# Antibody Fv substitutions against a PilZ domain-containing protein

The target is a PilZ domain-containing protein from Myxococcota: MSHFRAHERRSVRLPVDLVGQRSGASSRGLVIDVSLAGAGLETEEALLAGEHLTISFATPTLWDPLVVMAVVAWAQPPQWIDAPEAGGRGRLVARAGVQFEFAAPADVLAMFDMLSAL

The starting Fv, numbered sequentially along each chain: VH: QVQLQESGPGLVKPSETLSLTCTVSGYSIIGIDPWGWIRQPPGKGLEWIGSILYSESPHYNPSLKTRVTISVDTSKNQFSLKLSSVTAADTAVYYCARLYRKPPPKPGRPRRPNYIWGQGTMVTVSS VL: QSALTQPPSASGSPGQSVTISCTGTSSDIGGYNGVSWYQQHPGKAPKLMIYEVSKRPSGVPDRFSGSKSGNTASLTVSGLQAEDEADYYCSSRIKPPPLVFGGGTKLTVL

In silico complex, binder last:
């Protein structure tokens, strides 16, 4: 049985929904690496460092999304990248790193369980 | 505005494969929304066939699982249904849909349902 | 046959209230708040009337209401009107997915 180690970053491609906690603005993103502590994101619109987000993960085993709070630790403006999985040509993406903010131990366990099922 | 449109043959011979495509306009199918197929035999109730939460991980009704394939073509923003070895029991109206799931929370706004159904297409299995 | 049990028919006169039941298990209705109700007129696609047990989408009149108690969800249609005559389906989520539907209830307005 594989175990997801704390703070070990895993390379993934997980779609997510993002909601700004202050603005209520929603957008779509792609998690490209993840650990219990945080994630790397690709987004269509740039994020701002210090911004607080709600991140919603869907898994094949659950109907209700796993909802995680996060803060943007760093953010880059949109850059052109090659994206073969997106139809062969490159696309504009903004990259950011986020740190998860857990309010209770049950939230940490929920994230651990989601990551262990990857 | 999001719209879903089913397309495919309306008549399929027994033992052949039923093949339908759902074209989604106004919204990307890449994301956390579940996309699915539901059918309704004439005069009968609704039956969920299957869904995709990710382009790579479909879920199927156990009663149909051995005969059904659902797939996604992200370049055309389409998802499809193949149902093999059909019989007269597979005669039905077939709907494609963005299936309801609990929407992500938003500050200060009511959550809105995230569903839409196509108009449906009748598929008859007949010799 | 269906995983959720609905009465096959219900009826009421204009202006009355009618309640349609949908009974499942602790694995669907009892354990989750993802119960939905759909209205279907003949020849039409189903229309979502209630989601998350009791919430109405924009454009659905408030005379449609939903609730649940234990493993039974209910759709109540108050102030019955002729256009309410239709088939009504409940649905619920299960774990792991799939989605399940009730067998449907034909509502007749007398």
């Amino acid at each position: 049985m594989s175990h997801f180690r704390a703070h070990e970053r895993r390379s993934v491609r997980l779609p997510v929904d993002l909601v700004g906690q202050r603005s209520g603005a929603s957008s779509r993103g792609l998690v490209i690496d993840v650990s219990l502590a945080g994630a790397g994101l690709e987004t269509e619109e740039a994020l701002l460092a210090g911004e607080h987000l709600t991140i919603s993960f869907a898994t094949p085993t659950l109907w209700d999304p796993l909802v995680v709070m996060a803060v943007v630790a760093w953010a880059q403006p949109p850059q052109w990248i090659d994206a073969p999985e997106a139809g062969g040509r490159g696309r504009l993406v903004a990259r950011a790193g986020v740190q998860f903010e857990f309010a209770a131990p049950a939230d940490v366990l929920a994230m651990f369980d989601m990551l262990s099922a990857l | 505005q999001v719209q879903l449109q089913e397309s495919g043959p309306g008549l399929v011979k027994p033992s052949e494969t039923l093949s339908l495509t759902c074209t989604v306009s106004g919204y990307s199918i890449i994301g956390i929304d579940p996309w699915g197929w539901i059918r309704q035999p004439p005069g009968k109730g609704l039956e969920w066939i299957g869904s995709i939460l990710y382009s790579e991980s479909p879920h199927y009704n156990p009663s149909l699982k051995t005969r059904v394939t659902i797939s996604v073509d992200t370049s055309k923003n389409q998802f499809s249904l193949k149902l093999s070895s059909v019989t007269a029991a597979d005669t039905a109206v077939y709907y494609c849909a963005r299936l309801y799931r609990k929407p992500p929370p938003k500050p200060g706004r009511p959550r809105r349902p995230n569903y839409i159904w196509g108009q449906g297409t009748m598929v008859t299995v007949s010799s | 046959q269906s995983a959720l049990t609905q009465p096959p028919s219900a009826s009421g006169s204009p202006g009355q209230s009618v309640t349609i039941s949908c009974t499942g298990t602790s694995s669907d209705i009892g354990g989750y708040n993802g119960v939905s109700w759909y209205q279907q007129h003949p020849g039409k696609a189903p229309k979502l009337m209630i989601y998350e047990v009791s919430k109405r989408p924009s454009g659905v009149p408030d005379r449609f209401s939903g609730s649940k108690s234990g493993n039974t969800a209910s759709l109540t249609v108050s102030g019955l009107q002729a256009e309410d005559e239709a088939d009504y389906y409940c649905s619920s989520r299960i774990k792991p997915p799939p989605l399940v539907f009730g067998g449907g209830t034909k509502l007749t307005v007398l």

Every structure and binding verdict here comes from computation, not experiment.

## The heavy loops and the target's strands

The first variant was heavy S28Q/P105W. Heavy S28 made a backbone hydrogen bond with target R28, and heavy P105 rested against target T54 and V67. The pair scored far below the starting design. It could not be placed reliably on the target; tryptophan may have been too bulky, but neither substitution was tested alone.

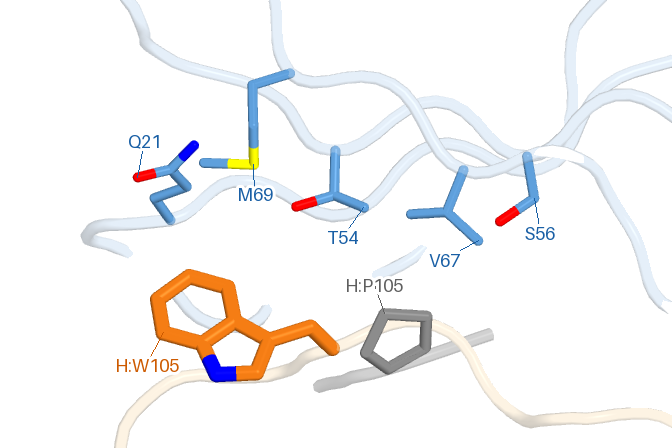
Heavy P105W near target T54 and V67, with the old side chain gray, the new one orange and the target blue. Dashes in these pictures mark polar contacts in a single prediction; the discussion ignores those that don't recur across predictions.

In heavy H59W/P104D, the histidine had only grazed target P60, while the proline lay against target D17 and S56. The predicted effect was strongly negative, with no dependable binding mode. An aspartate beside target D17 could suffer charge repulsion, though the tryptophan might also have contributed.

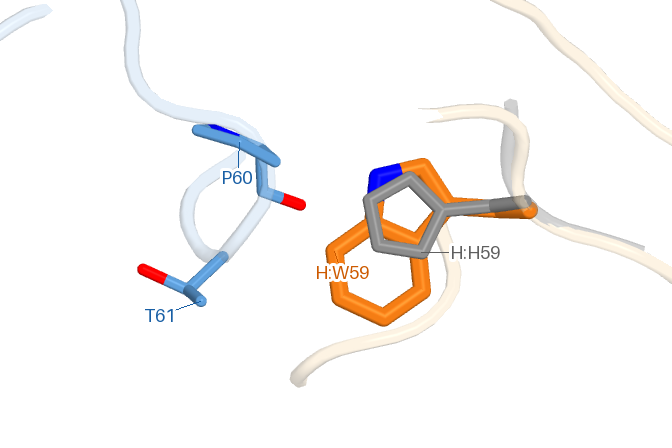
Heavy H59W near target P60 and T61, with the variant laid onto the earlier pose.

Heavy Y54A came with light L99T. The tyrosine covered target P15, and the leucine brushed target W63. The modelled interface deteriorated sharply, leaving the pose uncertain. Both substitutions removed nonpolar surface, plausibly weakening the packing at two separate spots.

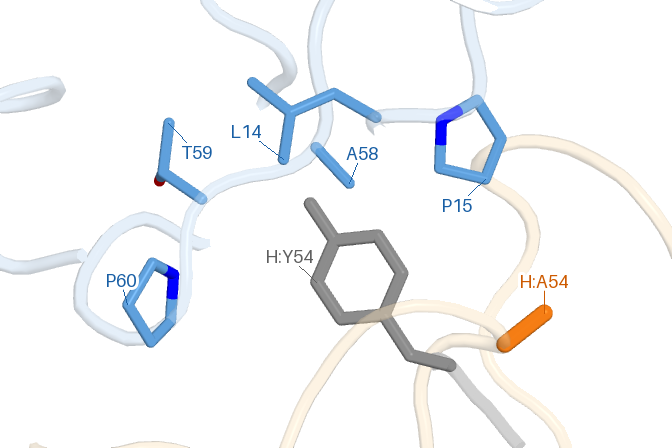
Heavy Y54A with target L14, P15 and P60.

Next were heavy G31R, at a glycine skimming target P15 and R28, and light L99P, again at the edge of target W63. Predicted affinity was much lower, and no trustworthy pose emerged. Arginine near target R28 would bring like charges together, and proline could have distorted CDR-L3.

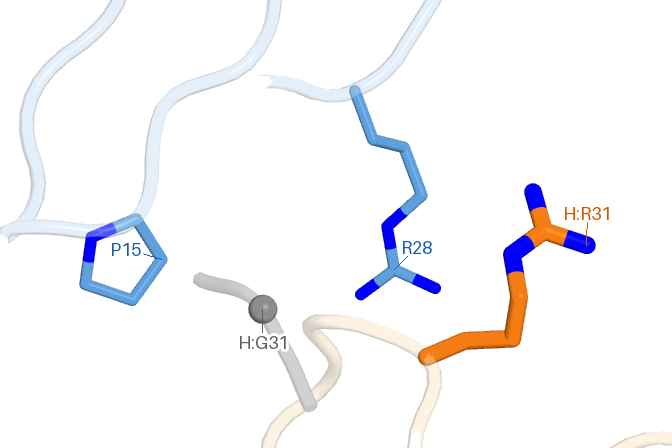
Heavy G31R near target P15 and R28, with the variant laid onto the earlier pose.

Heavy P104T, on its own, replaced the CDR-H3 proline touching target D17 and S56. It scored above the starting design and became the template, the running best on which later variants were built. The threonine contacted target V19, T54 and S56 and hydrogen-bonded to S56. Its methyl and hydroxyl groups probably suited this partly polar strand surface, offering both packing and a bond without adding charge.

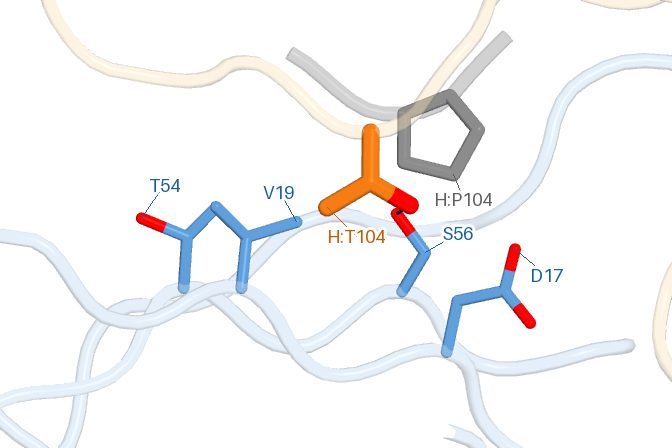
Heavy P104T among target D17, V19, T54 and S56.

Heavy I32F changed a CDR-H1 residue nestled among target P15, V16, D17, S56, A58 and P65. The modelled interaction got far weaker, and the Fv had no convincing placement. Both side chains are hydrophobic, so shape was the likely problem: a site that fitted branched isoleucine may have had no room for a ring.

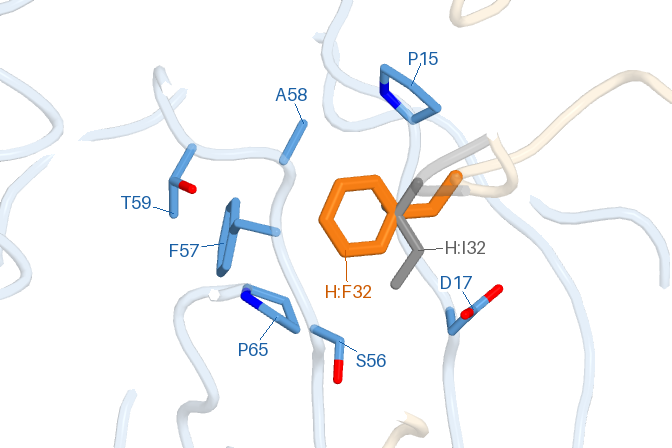
Heavy I32F surrounded by target P15, D17, S56, A58 and P65.

## Around the target's 58–65 loop

Heavy E56F was paired with light I94L. The glutamate leaned on target P60, whereas the isoleucine had no consistent partner. Predicted affinity was higher, and both substitutions entered the template. The phenylalanine reached target L14, A58, T59 and P60, and heavy L53 picked up target A58, although heavy I32 lost target P15. Light L94 still made no lasting contact. An aromatic ring replacing a charge on a largely nonpolar patch is the likelier explanation, but it was not isolated.

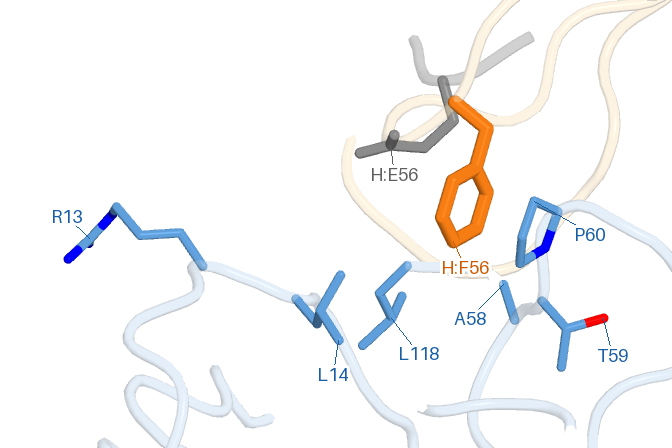
Heavy E56F beside target L14, A58, T59 and P60.

Light P97R exchanged a CDR-L3 proline that sat against target W63. The predicted effect was about neutral, so the template stayed. The arginine hardly reached W63, and heavy P34, L99 and Y100 lost their contacts with it. New interactions may have compensated, including light K95 against target W63 and a hydrogen bond from heavy R111 to target S26.

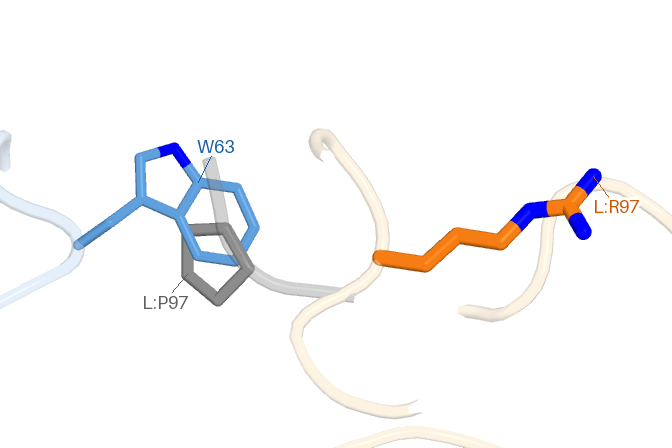
Light P97R near target W63, with the old binder laid onto the new pose.

Heavy T104P with light P97K changed the threonine bonded to target S56 and the proline beside target W63. This variant scored far below the template. Both new residues merely brushed those partners, and heavy P34, L99 and Y100 again let go of target W63. Since P97R had shed those same contacts at no net cost, losing the threonine's bond and packing seems the stronger suspect, though the lysine cannot be cleared.

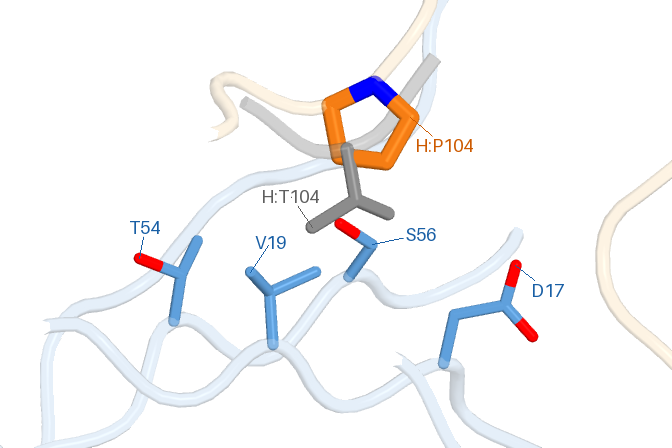
Heavy T104P with target D17, V19, T54 and S56.

Heavy Y100T/R101G altered two CDR-H3 neighbours. The tyrosine made a backbone hydrogen bond with target W63; the arginine formed a salt bridge with target D17 and touched target P65. The modelled interface deteriorated badly. Neither replacement held a contact, the pose shifted, and heavy K102 came away from target D64. Losing the charge pair and loosening the loop with glycine could both have mattered.

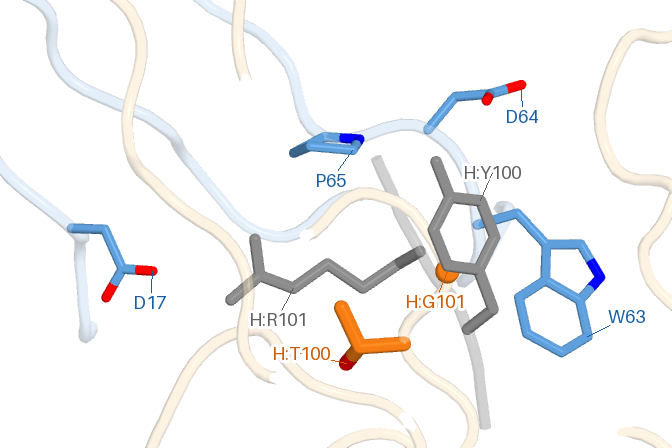
Heavy Y100T/R101G near target D17, W63, D64 and P65.

Light P97R/P98R replaced consecutive prolines, the first touching target W63 and the second without a regular partner. The modelled interaction got stronger, and this became the template. Light R97 now hydrogen-bonded to the backbone of target T59, P60 and L62, paired backbone to backbone with T61, and lay along T61, L62 and W63. Light R98 and L94 each gained a backbone hydrogen bond with target W63, while heavy Y100 lost its own.

Because P97R alone had been neutral, the second substitution evidently mattered. Proline restricts the backbone and has no amide hydrogen, so removing it may have let CDR-L3 settle against the target loop.

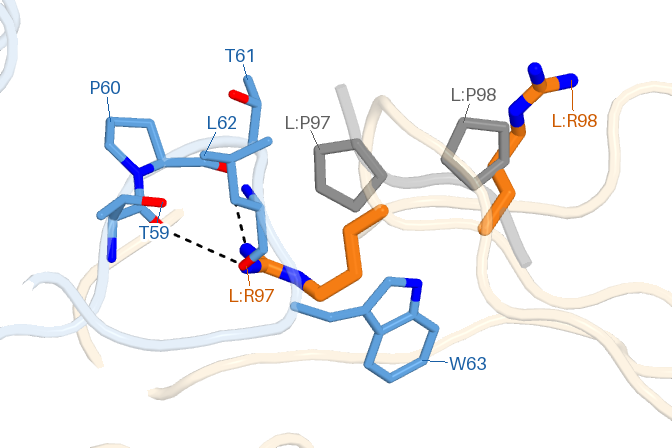
Light P97R/P98R along target T59, P60, T61, L62 and W63.

## The contacts flanking CDR-L3 and CDR-H3

Heavy L99T with light K95V replaced residues lying against target W63 and L62, respectively. The predicted effect was heavily negative. Neither new side chain kept a contact, and heavy P34 lost target W63 as well. The shorter, beta-branched residues probably could not reach as far as leucine and lysine had.

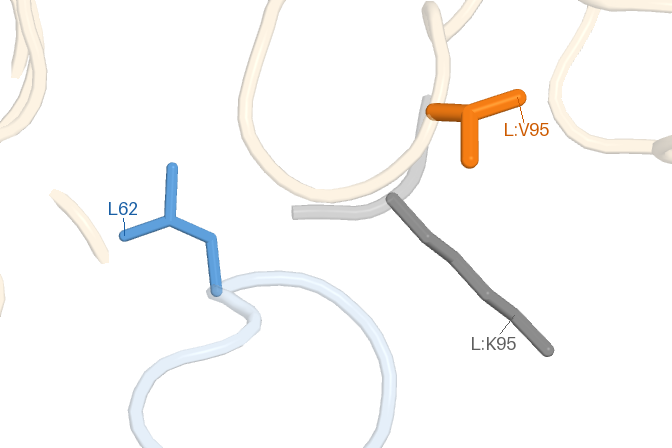
Light K95V near target L62.

Heavy P34S/P105L removed prolines contacting target W63 and V67, respectively. Predicted affinity ended up much lower. The serine had no stable partner, the leucine only skimmed target V19, and heavy P107 lost target G24. The prolines may have supplied both compact packing and loop shape, although their separate roles were unresolved.

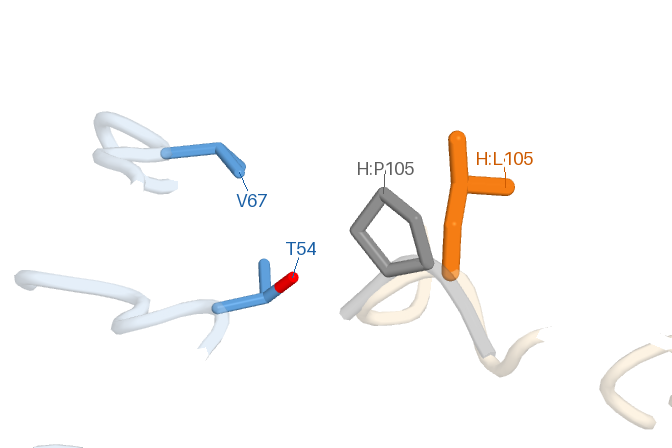
Heavy P105L near target T54 and V67.

Light Y32K changed a CDR-L1 tyrosine at the fringe of target W63 and D64. It scored about level with the template and was not kept. The lysine formed no persistent contact, suggesting that a nearby acidic residue does not guarantee a salt bridge.

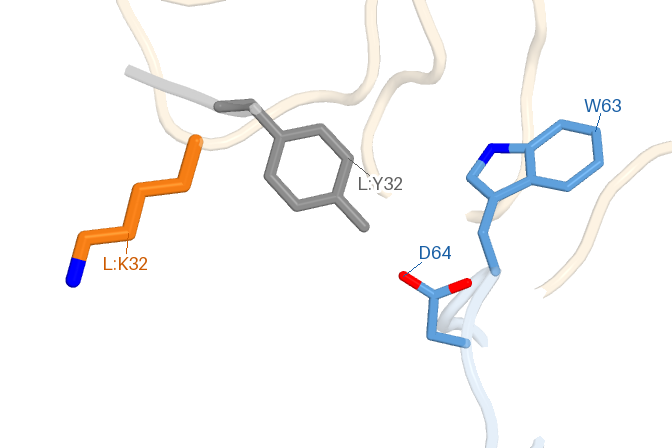
Light Y32K near target W63 and D64.

Light R98M replaced the arginine that had a backbone hydrogen bond with target W63. The modelled interaction was essentially unchanged, and the template kept arginine. Methionine preserved the bond, supporting the idea that this position contributed through its main chain rather than its charge.

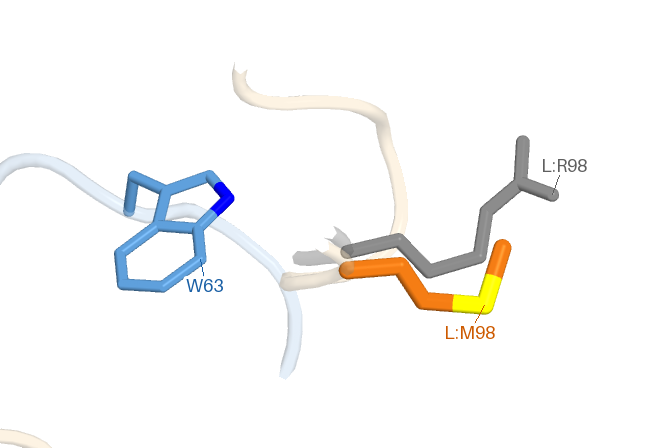
Light R98M beside target W63.

Light R97L replaced the arginine bonded along target T59 to L62 and touching W63. The modelled interface deteriorated severely. Leucine contacted only target P60, and heavy P34 and L99 lost target W63. A leucine side chain cannot donate hydrogen bonds to backbone carbonyls, which probably explains why the network came apart.

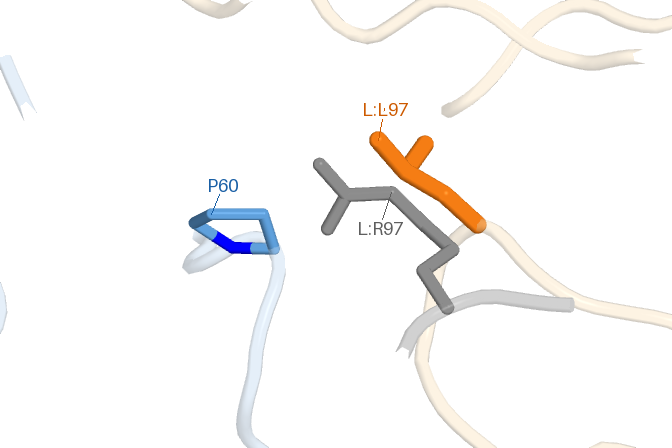
Light R97L near target P60, with the old binder laid onto the new pose.

## The whole interface

The best design combined heavy E56F/P104T with light I94L/P97R/P98R. It scored far above the starting Fv, with a confidently predicted interface.

Its sequence: VH: QVQLQESGPGLVKPSETLSLTCTVSGYSIIGIDPWGWIRQPPGKGLEWIGSILYSFSPHYNPSLKTRVTISVDTSKNQFSLKLSSVTAADTAVYYCARLYRKPTPKPGRPRRPNYIWGQGTMVTVSS VL: QSALTQPPSASGSPGQSVTISCTGTSSDIGGYNGVSWYQQHPGKAPKLMIYEVSKRPSGVPDRFSGSKSGNTASLTVSGLQAEDEADYYCSSRLKPRRLVFGGGTKLTVL

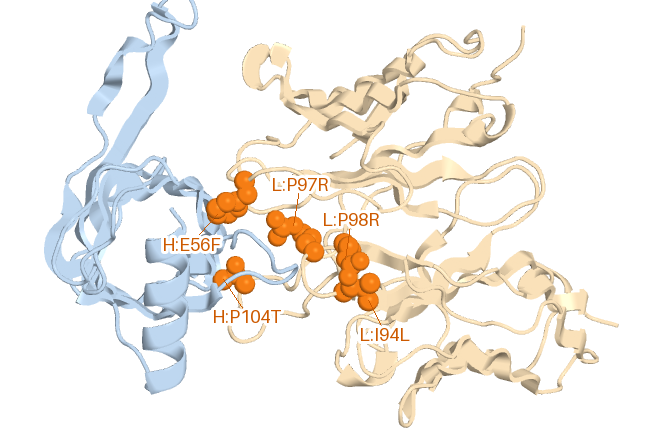
The final complex, with the target pale blue, the binder pale orange and side chains that differ from the start as orange spheres.

At the target's 58–65 loop, the predictions favor arginine at light 97 to bond with the backbone, together with a non-proline residue at light 98, where arginine and methionine served equally. They also favor nonpolar cover: heavy F56 over target A58 to P60, and heavy P34 and L99 around target W63. On the strands, they favor branched heavy I32, small polar heavy T104 at target S56, and positively charged heavy R101 opposite target D17.

The clearest things to avoid are phenylalanine at heavy 32 and leucine at light 97. Evidence from paired substitutions also argues, less directly, against shortening heavy Y54, L99 or R101 or light K95, replacing heavy P34, P105 or light L99, and placing like charges beside target D17 or R28.